Side-chain swaps in an antibody Fv against a bacterial ferredoxin

The target is a bacterial ferredoxin, with the sequence: MPKITLLKDDKEYILDAEIGENILEIALANDIEIQHNCGGVCACSTCHIHVLDGMENLSELTDEEEEQLDEAWDLSLDSRLSCQCVVSGDAKVKVIN

The starting Fv, numbered sequentially along its heavy (HC) and light (LC) chains, is: VH: QVQLVQSGAEVKKPGSSVKVSCKASGGSFSVSVISWVRQAPGQGLEWMGWIFVLYDSTNYAQKFQGRVIITADESSNTAYMELNSLKSEDTAVYYCAKERLHRSVGPIRTITFFIHIWGQGTMVTVSS VL: DIVLTQTPLSLPVSLGDQASISCRSSQSLLDSDGNNWLHWYLQKPGQSPKLLIYKASNRESGVPDRFSGSGSGTDFTLKISRVEAEDLGVYFCSQSLENSPYTFGAGTKLELK

Predicted structure:
Amino acid sequence: MPKITLLKDDKEYILDAEIGENILEIALANDIEIQHNCGGVCACSTCHIHVLDGMENLSELTDEEEEQLDEAWDLSLDSRLSCQCVVSGDAKVKVIN
Amino acid sequence: QVQLVQSGAEVKKPGSSVKVSCKASGGSFSVSVISWVRQAPGQGLEWMGWIFVLYDSTNYAQKFQGRVIITADESSNTAYMELNSLKSEDTAVYYCAKERLHRSVGPIRTITFFIHIWGQGTMVTVSS
Amino acid sequence: DIVLTQTPLSLPVSLGDQASISCRSSQSLLDSDGNNWLHWYLQKPGQSPKLLIYKASNRESGVPDRFSGSGSGTDFTLKISRVEAEDLGVYFCSQSLENSPYTFGAGTKLELK
């Protein structure tokens, strides 16, 4: 079972995940808020996270995800949209807001 | 949304230099790649170089190596292109453009990019 | 440098016509991941270029579906199924293989007969 370490507001959460879930779903199922103004359909950039470790265990970026991230605040080279990050192994992420 | 606003038109004498500014709004300037492309009147487009702001890393077209300096100032979200030793054939509209990144997540992580958003252009006229 | 050859250089049309523009590259633009680093831009009179199609066939957000891109390797085509007045201008193909140097085709001017 993948372990997802999620950092938000200087707190660390270690969450159990199933392969095939995305980071947004995992966070919400554990009552951890990540903004998702478009409802998780890759039509906004509010579910922005930084991937600190385990990027190779997340699904490939699509052109749609890159397009939405291009407008994101606090963008880094490790930025992803949590709704587009389908988990296949352990990862560590930071919620940006 | 990302917008690029460039400095105004300039008239220059041969042998002088010009420095064109490109102010970005929206998005995150610190991880941006900014290209400079020029277009002589009635002609096609000619890439001059880019800067990857995060790394302060530049790449120049061979034709301009030694004459062009591309810089960025993160505090003002502004990129600059300076072209030295101006000649009449440097008369052109100069565009800045922001690239869109394409990142791979596999075992070998790569970053490729292509021009996405263009500034409005800056006319530089070189005449005696 | 990679040379991009556009044909035709001038394309007179009537509104409602189909239009087809070719871009041929002096070397393959297909990378090992299967991406073709060939892009199409439209420059309307008095304006800066705007992205239409990226990576050969991907339509940029907001671009009408009457625009389509196709091709791979060295031969690429931009098609407009029904030309509208707002489509007039100069079309450029461009390549960004390996991030530099970028090169552009000479342009195809789409204009009314």
């Amino acid at each position: 079972m993948p372990k997802i370490t999620l950092l938000k507001d200087d707190k660390e959460y270690i969450l159990d995940a199933e392969i095939g879930e995305n980071i947004l779903e995992i966070a919400l199922a554990n009552d951890i808020e990540i903004q998702h103004n478009c409802g998780g359909v890759c039509a906004c950039s509010t579910c922005h996270i930084h991937v600190l470790d385990g990027m190779e265990n997340l699904s490939e970026l699509t052109d749609e995800e890159e397009e939405q991230l291009d407008e994101a605040w606090d963008l880094s080279l490790d930025s992803r949209l949590s709704c587009q990050c389908v988990v296949s192994g352990d990862a560590k992420v930071k919620v940006i807001n | 949304q990302v917008q690029l606003v460039q400095s105004g038109a300039e008239v220059k004498k041969p042998g002088s230099s010009v420095k064109v500014s490109c102010k970005a709004s929206g998005g995150s300037f610190s991880v941006s790649v900014i290209s400079w492309v020029r277009q002589a009147p009635g002609q096609g487009l000619e890439w001059m170089g880019w800067i990857f702001v995060l790394y302060d890393s530049t790449n120049y077209a061979q034709k301009f190596q030694g004459r062009v300096i591309i810089t960025a100032d993160e505090s003002s979200n502004t990129a600059y292109m300076e072209l030295n030793s101006l000649k009449s054939e440097d008369t052109a509209v100069y565009y800045c453009a922001k690239e869109r990144l394409h990142r791979s997540v596999g075992p070998i992580r790569t970053i490729t990019f292509f021009i996405h958003i263009w500034g409005q252009g800056t006319m530089v006229t070189v005449s005696s | 440098d990679i040379v991009l050859t556009q044909t035709p250089l001038s394309l007179p049309v009537s509104l409602g016509d189909q239009a087809s523009i070719s871009c041929r590259s002096s070397q393959s633009l297909l990378d090992s991941d299967g991406n073709n680093w060939l892009h199409w831009y439209l420059q309307k009179p008095g304006q800066s270029p705007k992205l239409l199609i990226y990576k050969a066939s991907n339509r940029e957000s907001g671009v009408p579906d009457r625009f389509s891109g196709s091709g791979s390797g060295t031969d690429f085509t931009l098609k407009i199924s029904r030309v509208e007045a707002e489509d007039l201008g100069v079309y450029f193909c461009s390549q960004s293989l390996e991030n530099s140097p970028y090169t552009f085709g000479a342009g195809t001017k789409l204009e009314l007969k």

All structures and binding effects described here are computed predictions, not laboratory measurements.

1. In the HC V31S, HC G106Y variant, predicted recognition of the target is far poorer than in the starting design, which remains the running best. HC Val31 originally rests against target Leu75 and Ser76, while HC Gly106 grazes target Glu60. The variant cannot be placed reliably on the target. Serine may give up useful hydrophobic packing, and tyrosine may crowd the CDR-H3 loop, but the two effects cannot be separated.

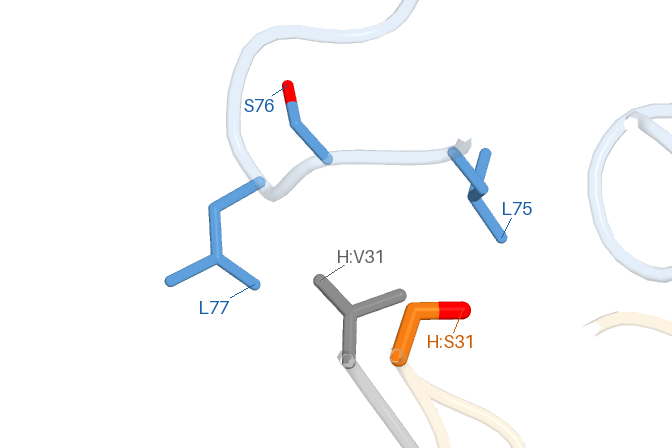
The HC V31S swap beside target Leu75, Ser76 and Leu77, with the old side chain in gray, the new one in orange and the target residues in blue. Each close-up shows one of several predicted models, with close polar atoms joined by dashes; only those that persist from model to model count as bonds in the text.

2. The HC Y55V, LC Y54E variant is predicted to bind far worse and is dropped. In the running best, HC Tyr55 lies against target Leu77 and LC Tyr54 against target Asp63; after the swaps, no dependable complex emerges. Valine may be too short to reach the leucine, and glutamate would bring a negative charge beside an aspartate.

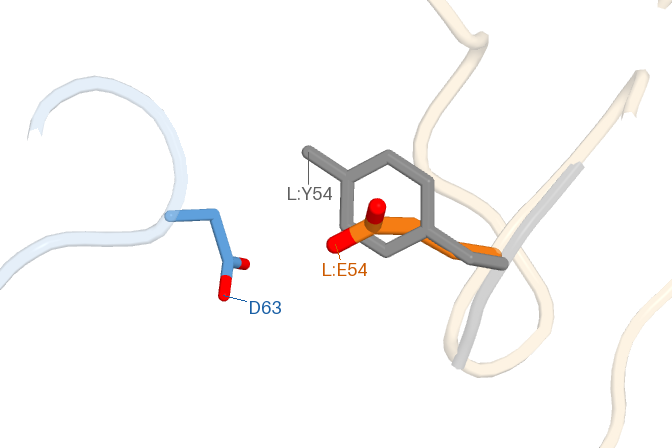
The LC Y54E swap near target Asp63, with the variant superimposed on the earlier design's pose.

3. As for HC L101F with LC Y54Q, the pair improves predicted affinity and becomes the running best. HC Leu101 only brushes target Glu66 and Leu77, whereas phenylalanine packs against Leu77. LC Gln54 replaces the tyrosine's packing with a hydrogen bond to target Asp63, as suits a neutral amide facing a carboxylate. Elsewhere, HC Val105 gains a main-chain hydrogen bond with target Glu56, and LC Ser61 bonds to target Glu67. Either swap, or both, could account for the gain.

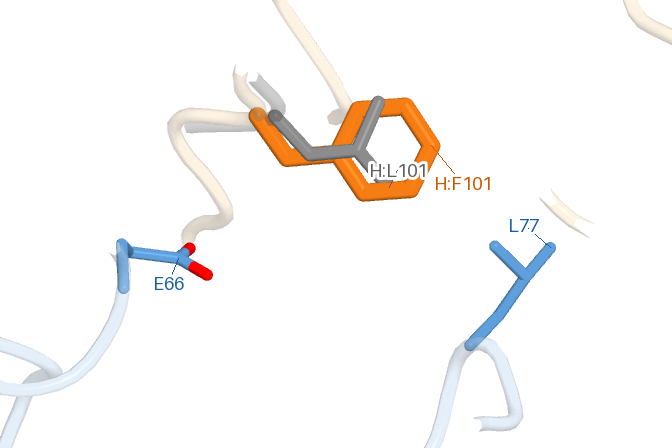
The HC L101F swap with target Glu66 and Leu77.

4. In the HC V105G variant, modelled recognition is far poorer than in the running best, so valine stays. HC Val105 contacts target Met55 and Glu60, and its backbone hydrogen-bonds to target Glu56 and Glu60. With glycine, the binding arrangement becomes uncertain. Glycine could in principle make the same backbone bonds, which suggests that a side chain is needed here for packing or to restrain the loop.

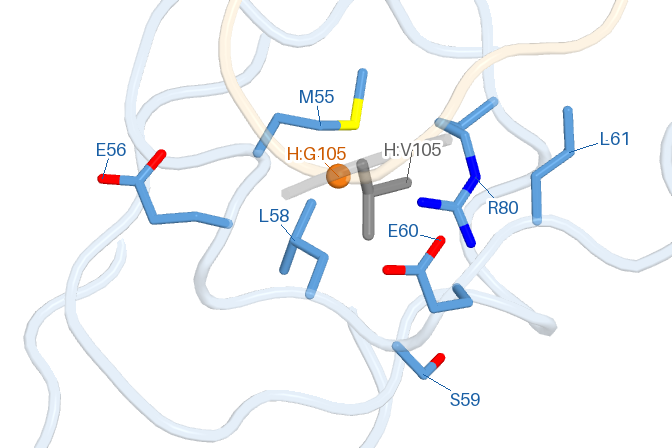
The HC V105G swap among target residues including Met55, Glu56, Glu60 and Leu61.

5. The HC S104T variant is expected to bind better, and the swap is carried forward. Serine and threonine alike make only glancing contact with target Glu60, so the contacts do not explain the gain. Threonine's branched side chain may help to hold CDR-H3 in shape, although this is conjecture.

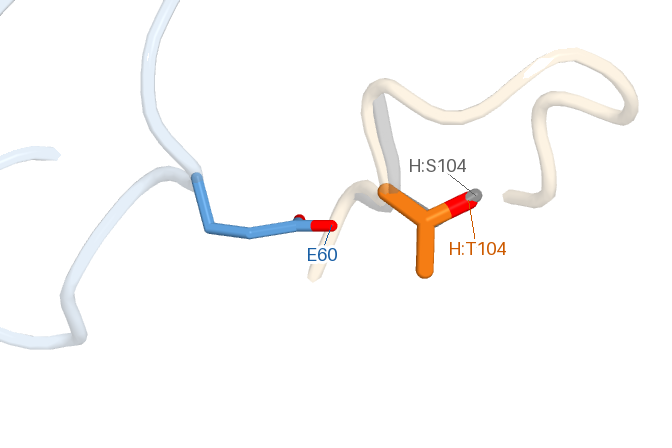
The HC S104T swap next to target Glu60.

6. Taken together, HC F52M and HC G106D greatly weaken predicted affinity, and neither is kept. Beforehand, HC Phe52 presses on target Leu77 and HC Gly106 skims target Glu56 and Glu60; afterwards, the model finds no convincing fit. Flexible methionine may be a poor substitute for a flat ring, and aspartate may be repelled by the nearby glutamates.

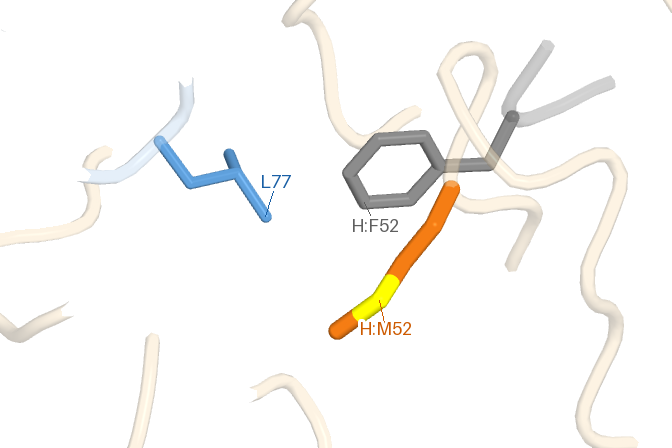
The HC F52M swap beside target Leu77.

7. In the HC R103H, HC R109I variant, computed recognition falls far below that of the running best, which stands. HC Arg103 lies against target Leu61, engages target Glu66 through a salt bridge and its own backbone, and hydrogen-bonds to the backbone of target Leu77 and Ser79. HC Arg109 contacts target Met55, bonds to the Leu77 backbone and pairs with target Asp78. The variant has no well-defined binding mode, plausibly because neither replacement offers arginine's reach and dependable positive charge to this acidic surface.

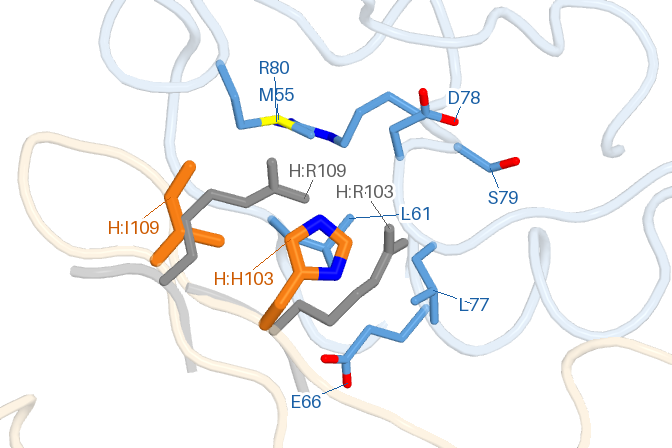
The HC R103H and HC R109I swaps with target residues including Met55, Leu61, Glu66, Leu77, Asp78 and Ser79.

8. The HC F52S, HC R103L variant binds far worse in the prediction and is set aside. Its contacts cannot be assigned with confidence. Serine is probably too small and polar to cover target Leu77 as HC Phe52 does, and a leucine side chain cannot reproduce the salt bridge from HC Arg103 to target Glu66. Either loss might suffice.

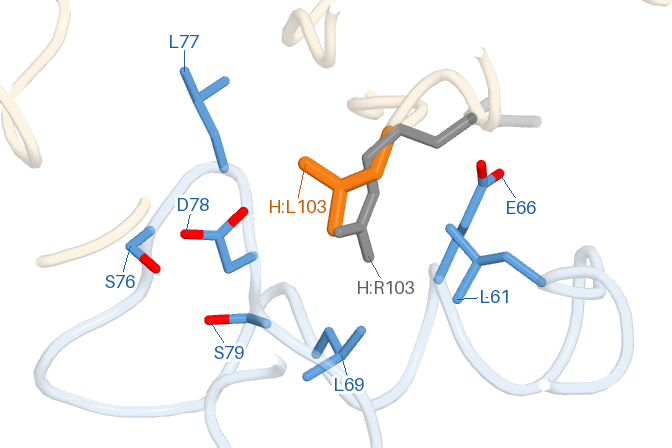
The HC R103L swap amid target residues including Leu61, Glu66, Leu77 and Ser79.

9. As for HC S32A, HC L54I and HC T112R, the combination improves predicted affinity, and all three enter the running best. HC positions 32 and 112 make no persistent target contact before or after, and HC Ile54 touches target Leu77 more lightly than the leucine does. Nearby, HC Val31 gains packing against target Ser76 and Leu77, while HC Gln1 loses a backbone hydrogen bond to target Glu71. The swapped residues' own contacts do not explain the result; a shift in the loops or added positive charge may contribute.

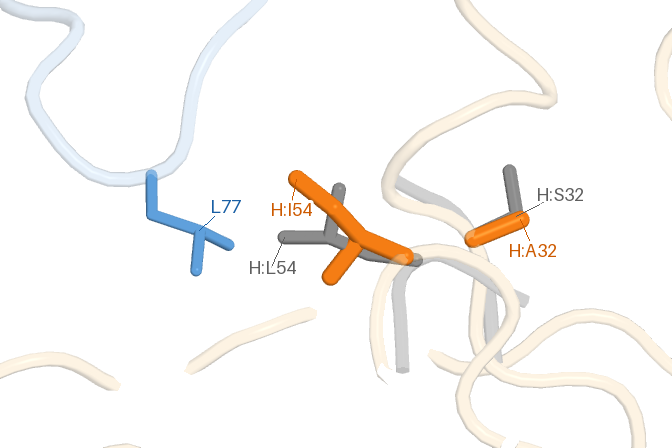
The HC L54I and HC S32A swaps, shown with target Leu77.

10. In the HC S28R, HC R103K variant, predicted recognition is far poorer, and the running best is unchanged. HC Ser28 sits against target Leu75 and hydrogen-bonds to the backbone of target Ala72, Asp74 and Leu75, where arginine may not fit. Lysine keeps the charge of HC Arg103 but lacks the guanidinium group that can link target Glu66 with the backbone of Leu77 and Ser79. With no reliable complex and two swaps at once, lysine's own effect remains open.

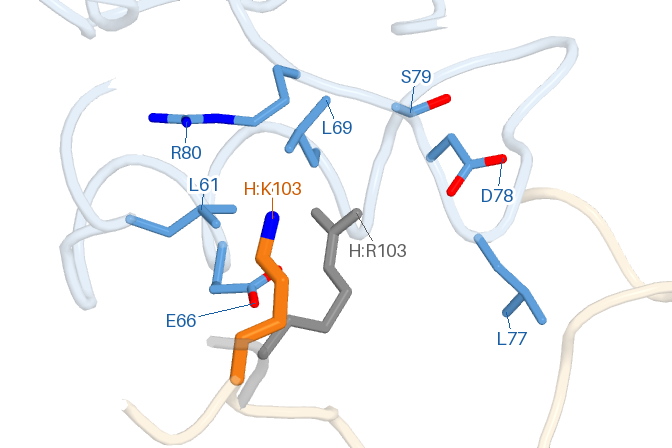
The HC R103K swap overlaid on the earlier design's pose, with target residues including Leu61, Glu66, Leu77 and Ser79.

11. The HC R100M, HC V105Y variant is modelled as binding far worse and is not retained. HC Met100 packs against target Glu67 as the arginine does, but without its charge. HC Tyr105 keeps contact with target Met55, yet trades the packing and backbone bond at target Glu60 for contact with Leu61 and a bond to the Leu77 backbone. HC Arg109 also loses its contact with Met55. The large ring may disturb the loop's fit, and the lost charge may matter too; the new contacts evidently do not compensate.

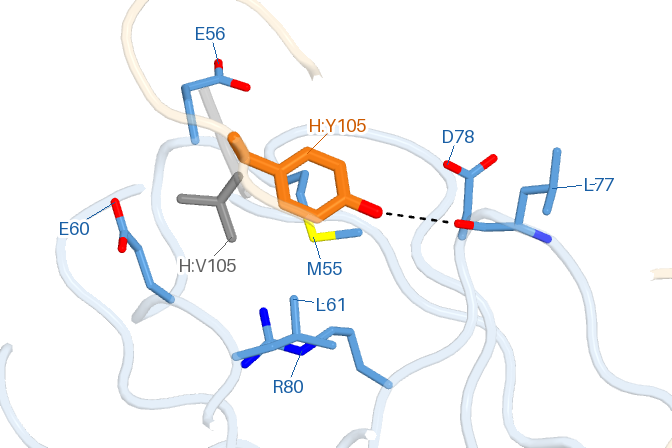
The HC V105Y swap with target residues including Met55, Glu60, Leu61 and Leu77.

12. In combination, HC Y55G, HC R103Y and LC S61F sharply weaken expected affinity and are discarded. The original residues supply, respectively, packing on target Leu77, the polar network around target Glu66 and a hydrogen bond to target Glu67. The variant's placement is unresolved. Glycine has no side chain to pack, tyrosine no positive charge and phenylalanine no hydroxyl, so each swap could contribute.

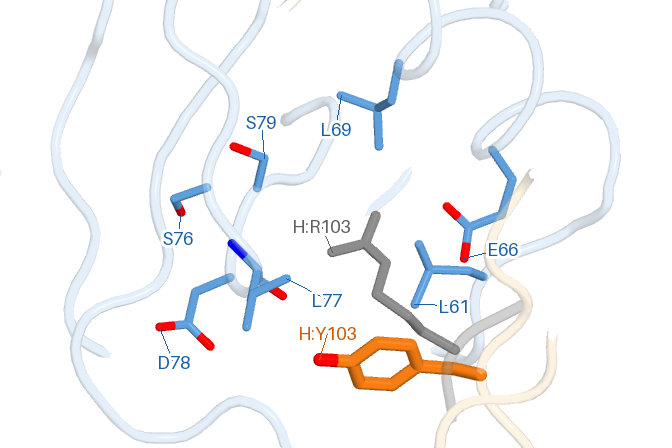
The HC R103Y swap superimposed on the earlier design's pose, near target Leu61, Glu66, Leu77 and Ser79.

13. In the HC F52L variant, predicted recognition is far poorer than in the running best, so phenylalanine stays. HC Phe52 lies against target Leu77, and with leucine no trustworthy arrangement is found. Because this swap is made alone, it suggests that hydrophobicity is not enough and that the ring's size or flatness matters. The variants carrying methionine and serine here fit that reading.

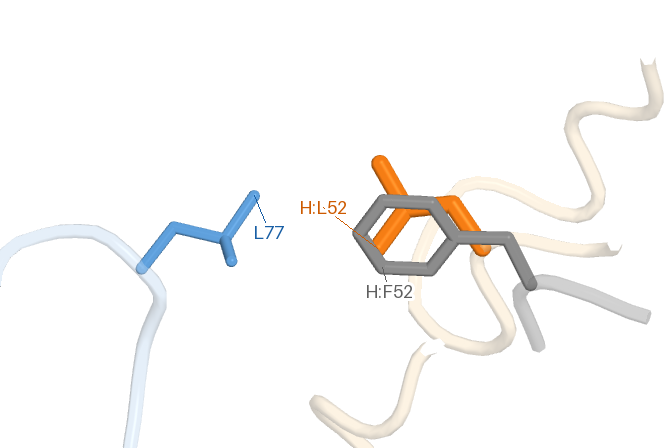
The HC F52L swap next to target Leu77.

14. The HC F52R, HC V105I variant is predicted to bind far worse and is dropped. The packing of HC Phe52 on target Leu77, and of HC Val105 on target Met55 and Glu60, gives way to an uncertain complex. Given the sensitivity of HC position 52, placing a charge there could explain the whole decline, so little can be concluded about isoleucine.

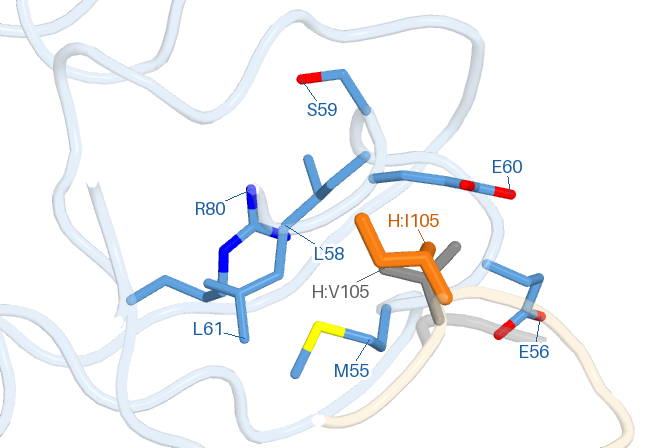
The HC V105I swap among target residues including Met55, Glu56, Glu60 and Leu61.

15. As for HC V105A with HC H116F, the pair improves computed affinity and is carried forward. HC Ala105 retains the valine's contacts with target Met55 and Glu60 and restores the main-chain bond with target Glu56, which has lapsed in the running best. HC Phe116 packs against target Asp70 in place of the histidine's hydrogen bond, and HC Lys98 loses its salt bridge to that aspartate. Meanwhile HC Val2 gains contact with Asp70, and the backbones of HC Gln1 and HC Ser28 gain bonds to target Glu71 and Ala72, respectively. The binder may be seated more closely, though neither swap can be credited alone.

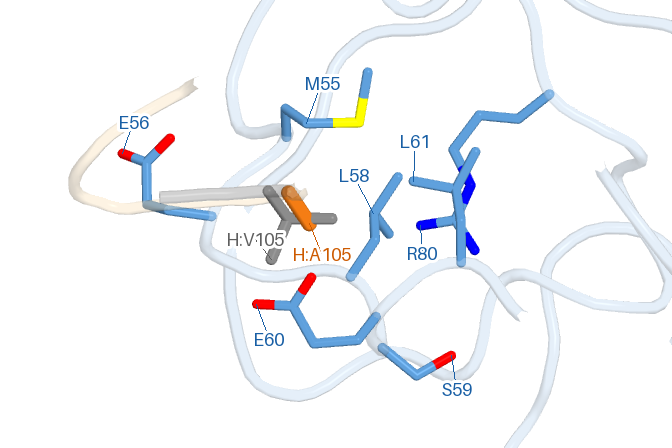
The HC V105A swap with target residues including Met55, Glu56 and Glu60.

16. In the HC G27N, HC S28D, HC P107E variant, modelled recognition is far poorer than in the running best, which is retained. HC Gly27 skirts target Asp70 through Trp73, HC Ser28 bonds to the adjoining target backbone, and HC Pro107 grazes target Glu56. The variant cannot be positioned with any certainty. Its new carboxylates may be repelled by the acidic surface, and replacing glycine and proline may also reshape the loops.

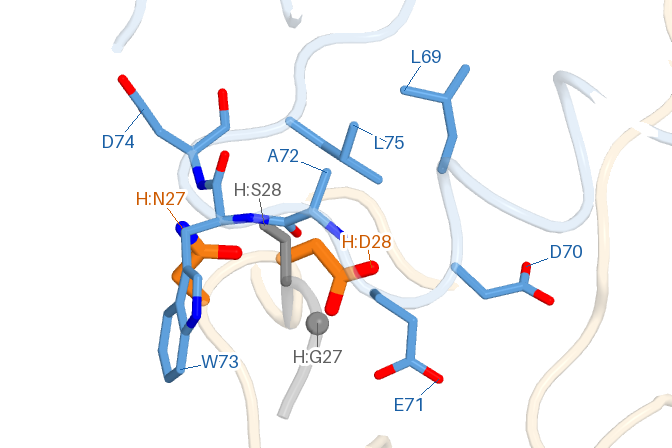
The HC S28D and HC G27N swaps overlaid on the earlier design's pose, beside target Leu69 through Leu75.

17. The HC S28G, LC K55L variant is expected to bind far worse and is set aside. Glycine removes the hydroxyl with which HC Ser28 can bond to the backbone of target Ala72, Asp74 and Leu75. Leucine removes the charge that pairs LC Lys55 with target Asp63. No clear binding mode remains, and either loss could be responsible.

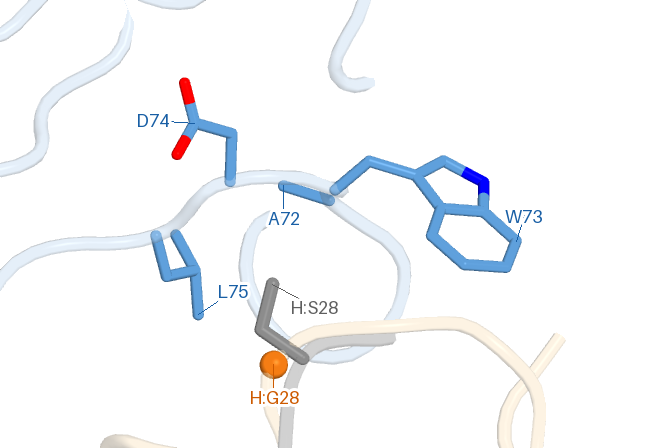
The HC S28G swap superimposed on the earlier design's pose, with target Ala72, Trp73, Asp74 and Leu75.

18. Together, HC R103L and LC S61T greatly weaken predicted affinity and are not kept. The resulting complex is too uncertain to show contacts. LC Ser61 by now only brushes target Glu67, and threonine preserves its hydroxyl. The likelier cause, although it is not isolated, is the loss of the bonds from HC Arg103 to target Glu66, Leu77 and Ser79.

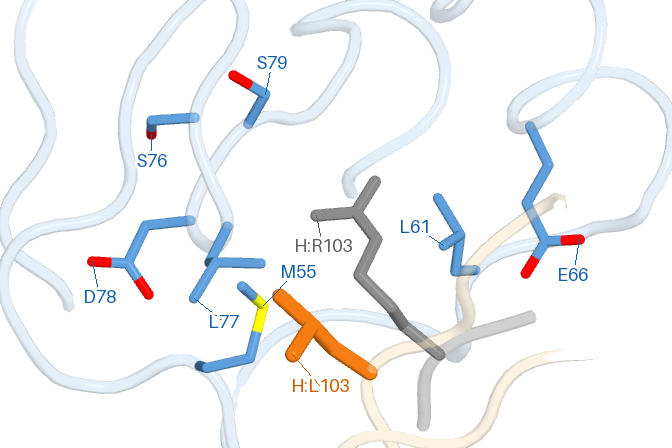
The HC R103L swap with target residues including Leu61, Glu66, Leu77 and Ser79.

The best design overall is variant 15, which is predicted to bind far better than the start, with a confidently modelled interface. It carries HC S32A, L54I, L101F, S104T, V105A, T112R and H116F, together with LC Y54Q.

Its sequence is: VH: QVQLVQSGAEVKKPGSSVKVSCKASGGSFSVAVISWVRQAPGQGLEWMGWIFVIYDSTNYAQKFQGRVIITADESSNTAYMELNSLKSEDTAVYYCAKERFHRTAGPIRTIRFFIFIWGQGTMVTVSS VL: DIVLTQTPLSLPVSLGDQASISCRSSQSLLDSDGNNWLHWYLQKPGQSPKLLIQKASNRESGVPDRFSGSGSGTDFTLKISRVEAEDLGVYFCSQSLENSPYTFGAGTKLELK

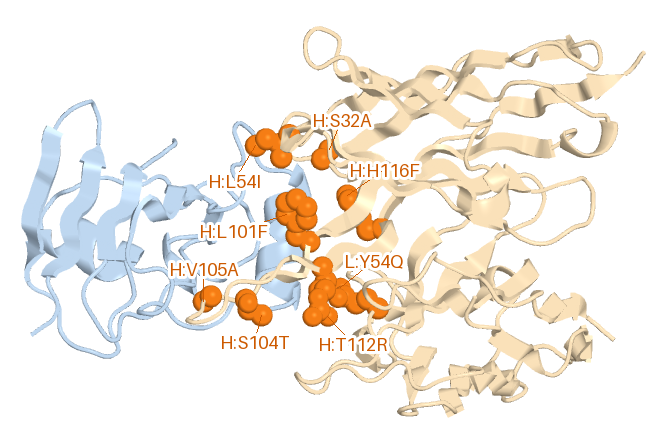
The whole final complex, with the target in pale blue, the binder in pale orange and the side chains that differ from the start as orange spheres.

The predictions favor a binder that surrounds target Leu77 with hydrophobic side chains and meets the neighboring acidic residues with positive or hydrogen-bonding groups. HC Val31, Phe52, Tyr55, Phe101 and Ile111 enclose the leucine. The evidence for an aromatic ring is clearest at HC position 52, where even leucine is strongly disfavored.

Among the charges, HC Arg103 pairs with target Glu66, HC Arg109 with target Asp78, HC Arg100 with target Asp70 and LC Lys55 with target Asp63, against which neutral LC Gln54 packs in the final model. Every variant lacking HC Arg103 fares far worse, although each carries other swaps as well. Not every salt bridge appears essential, since the design improves while losing that of HC Lys98.

Where the binder bonds closely to the target's loops, the predictions favor small residues: serine at HC position 28, and alanine or valine at HC position 105. They argue against glycine at position 105 and against removing the ring at position 52. Less directly, because the evidence comes from combined swaps, they also discourage bulky residues at HC positions 28 and 105, loss of the interface arginines, and new acidic side chains facing this already acidic surface.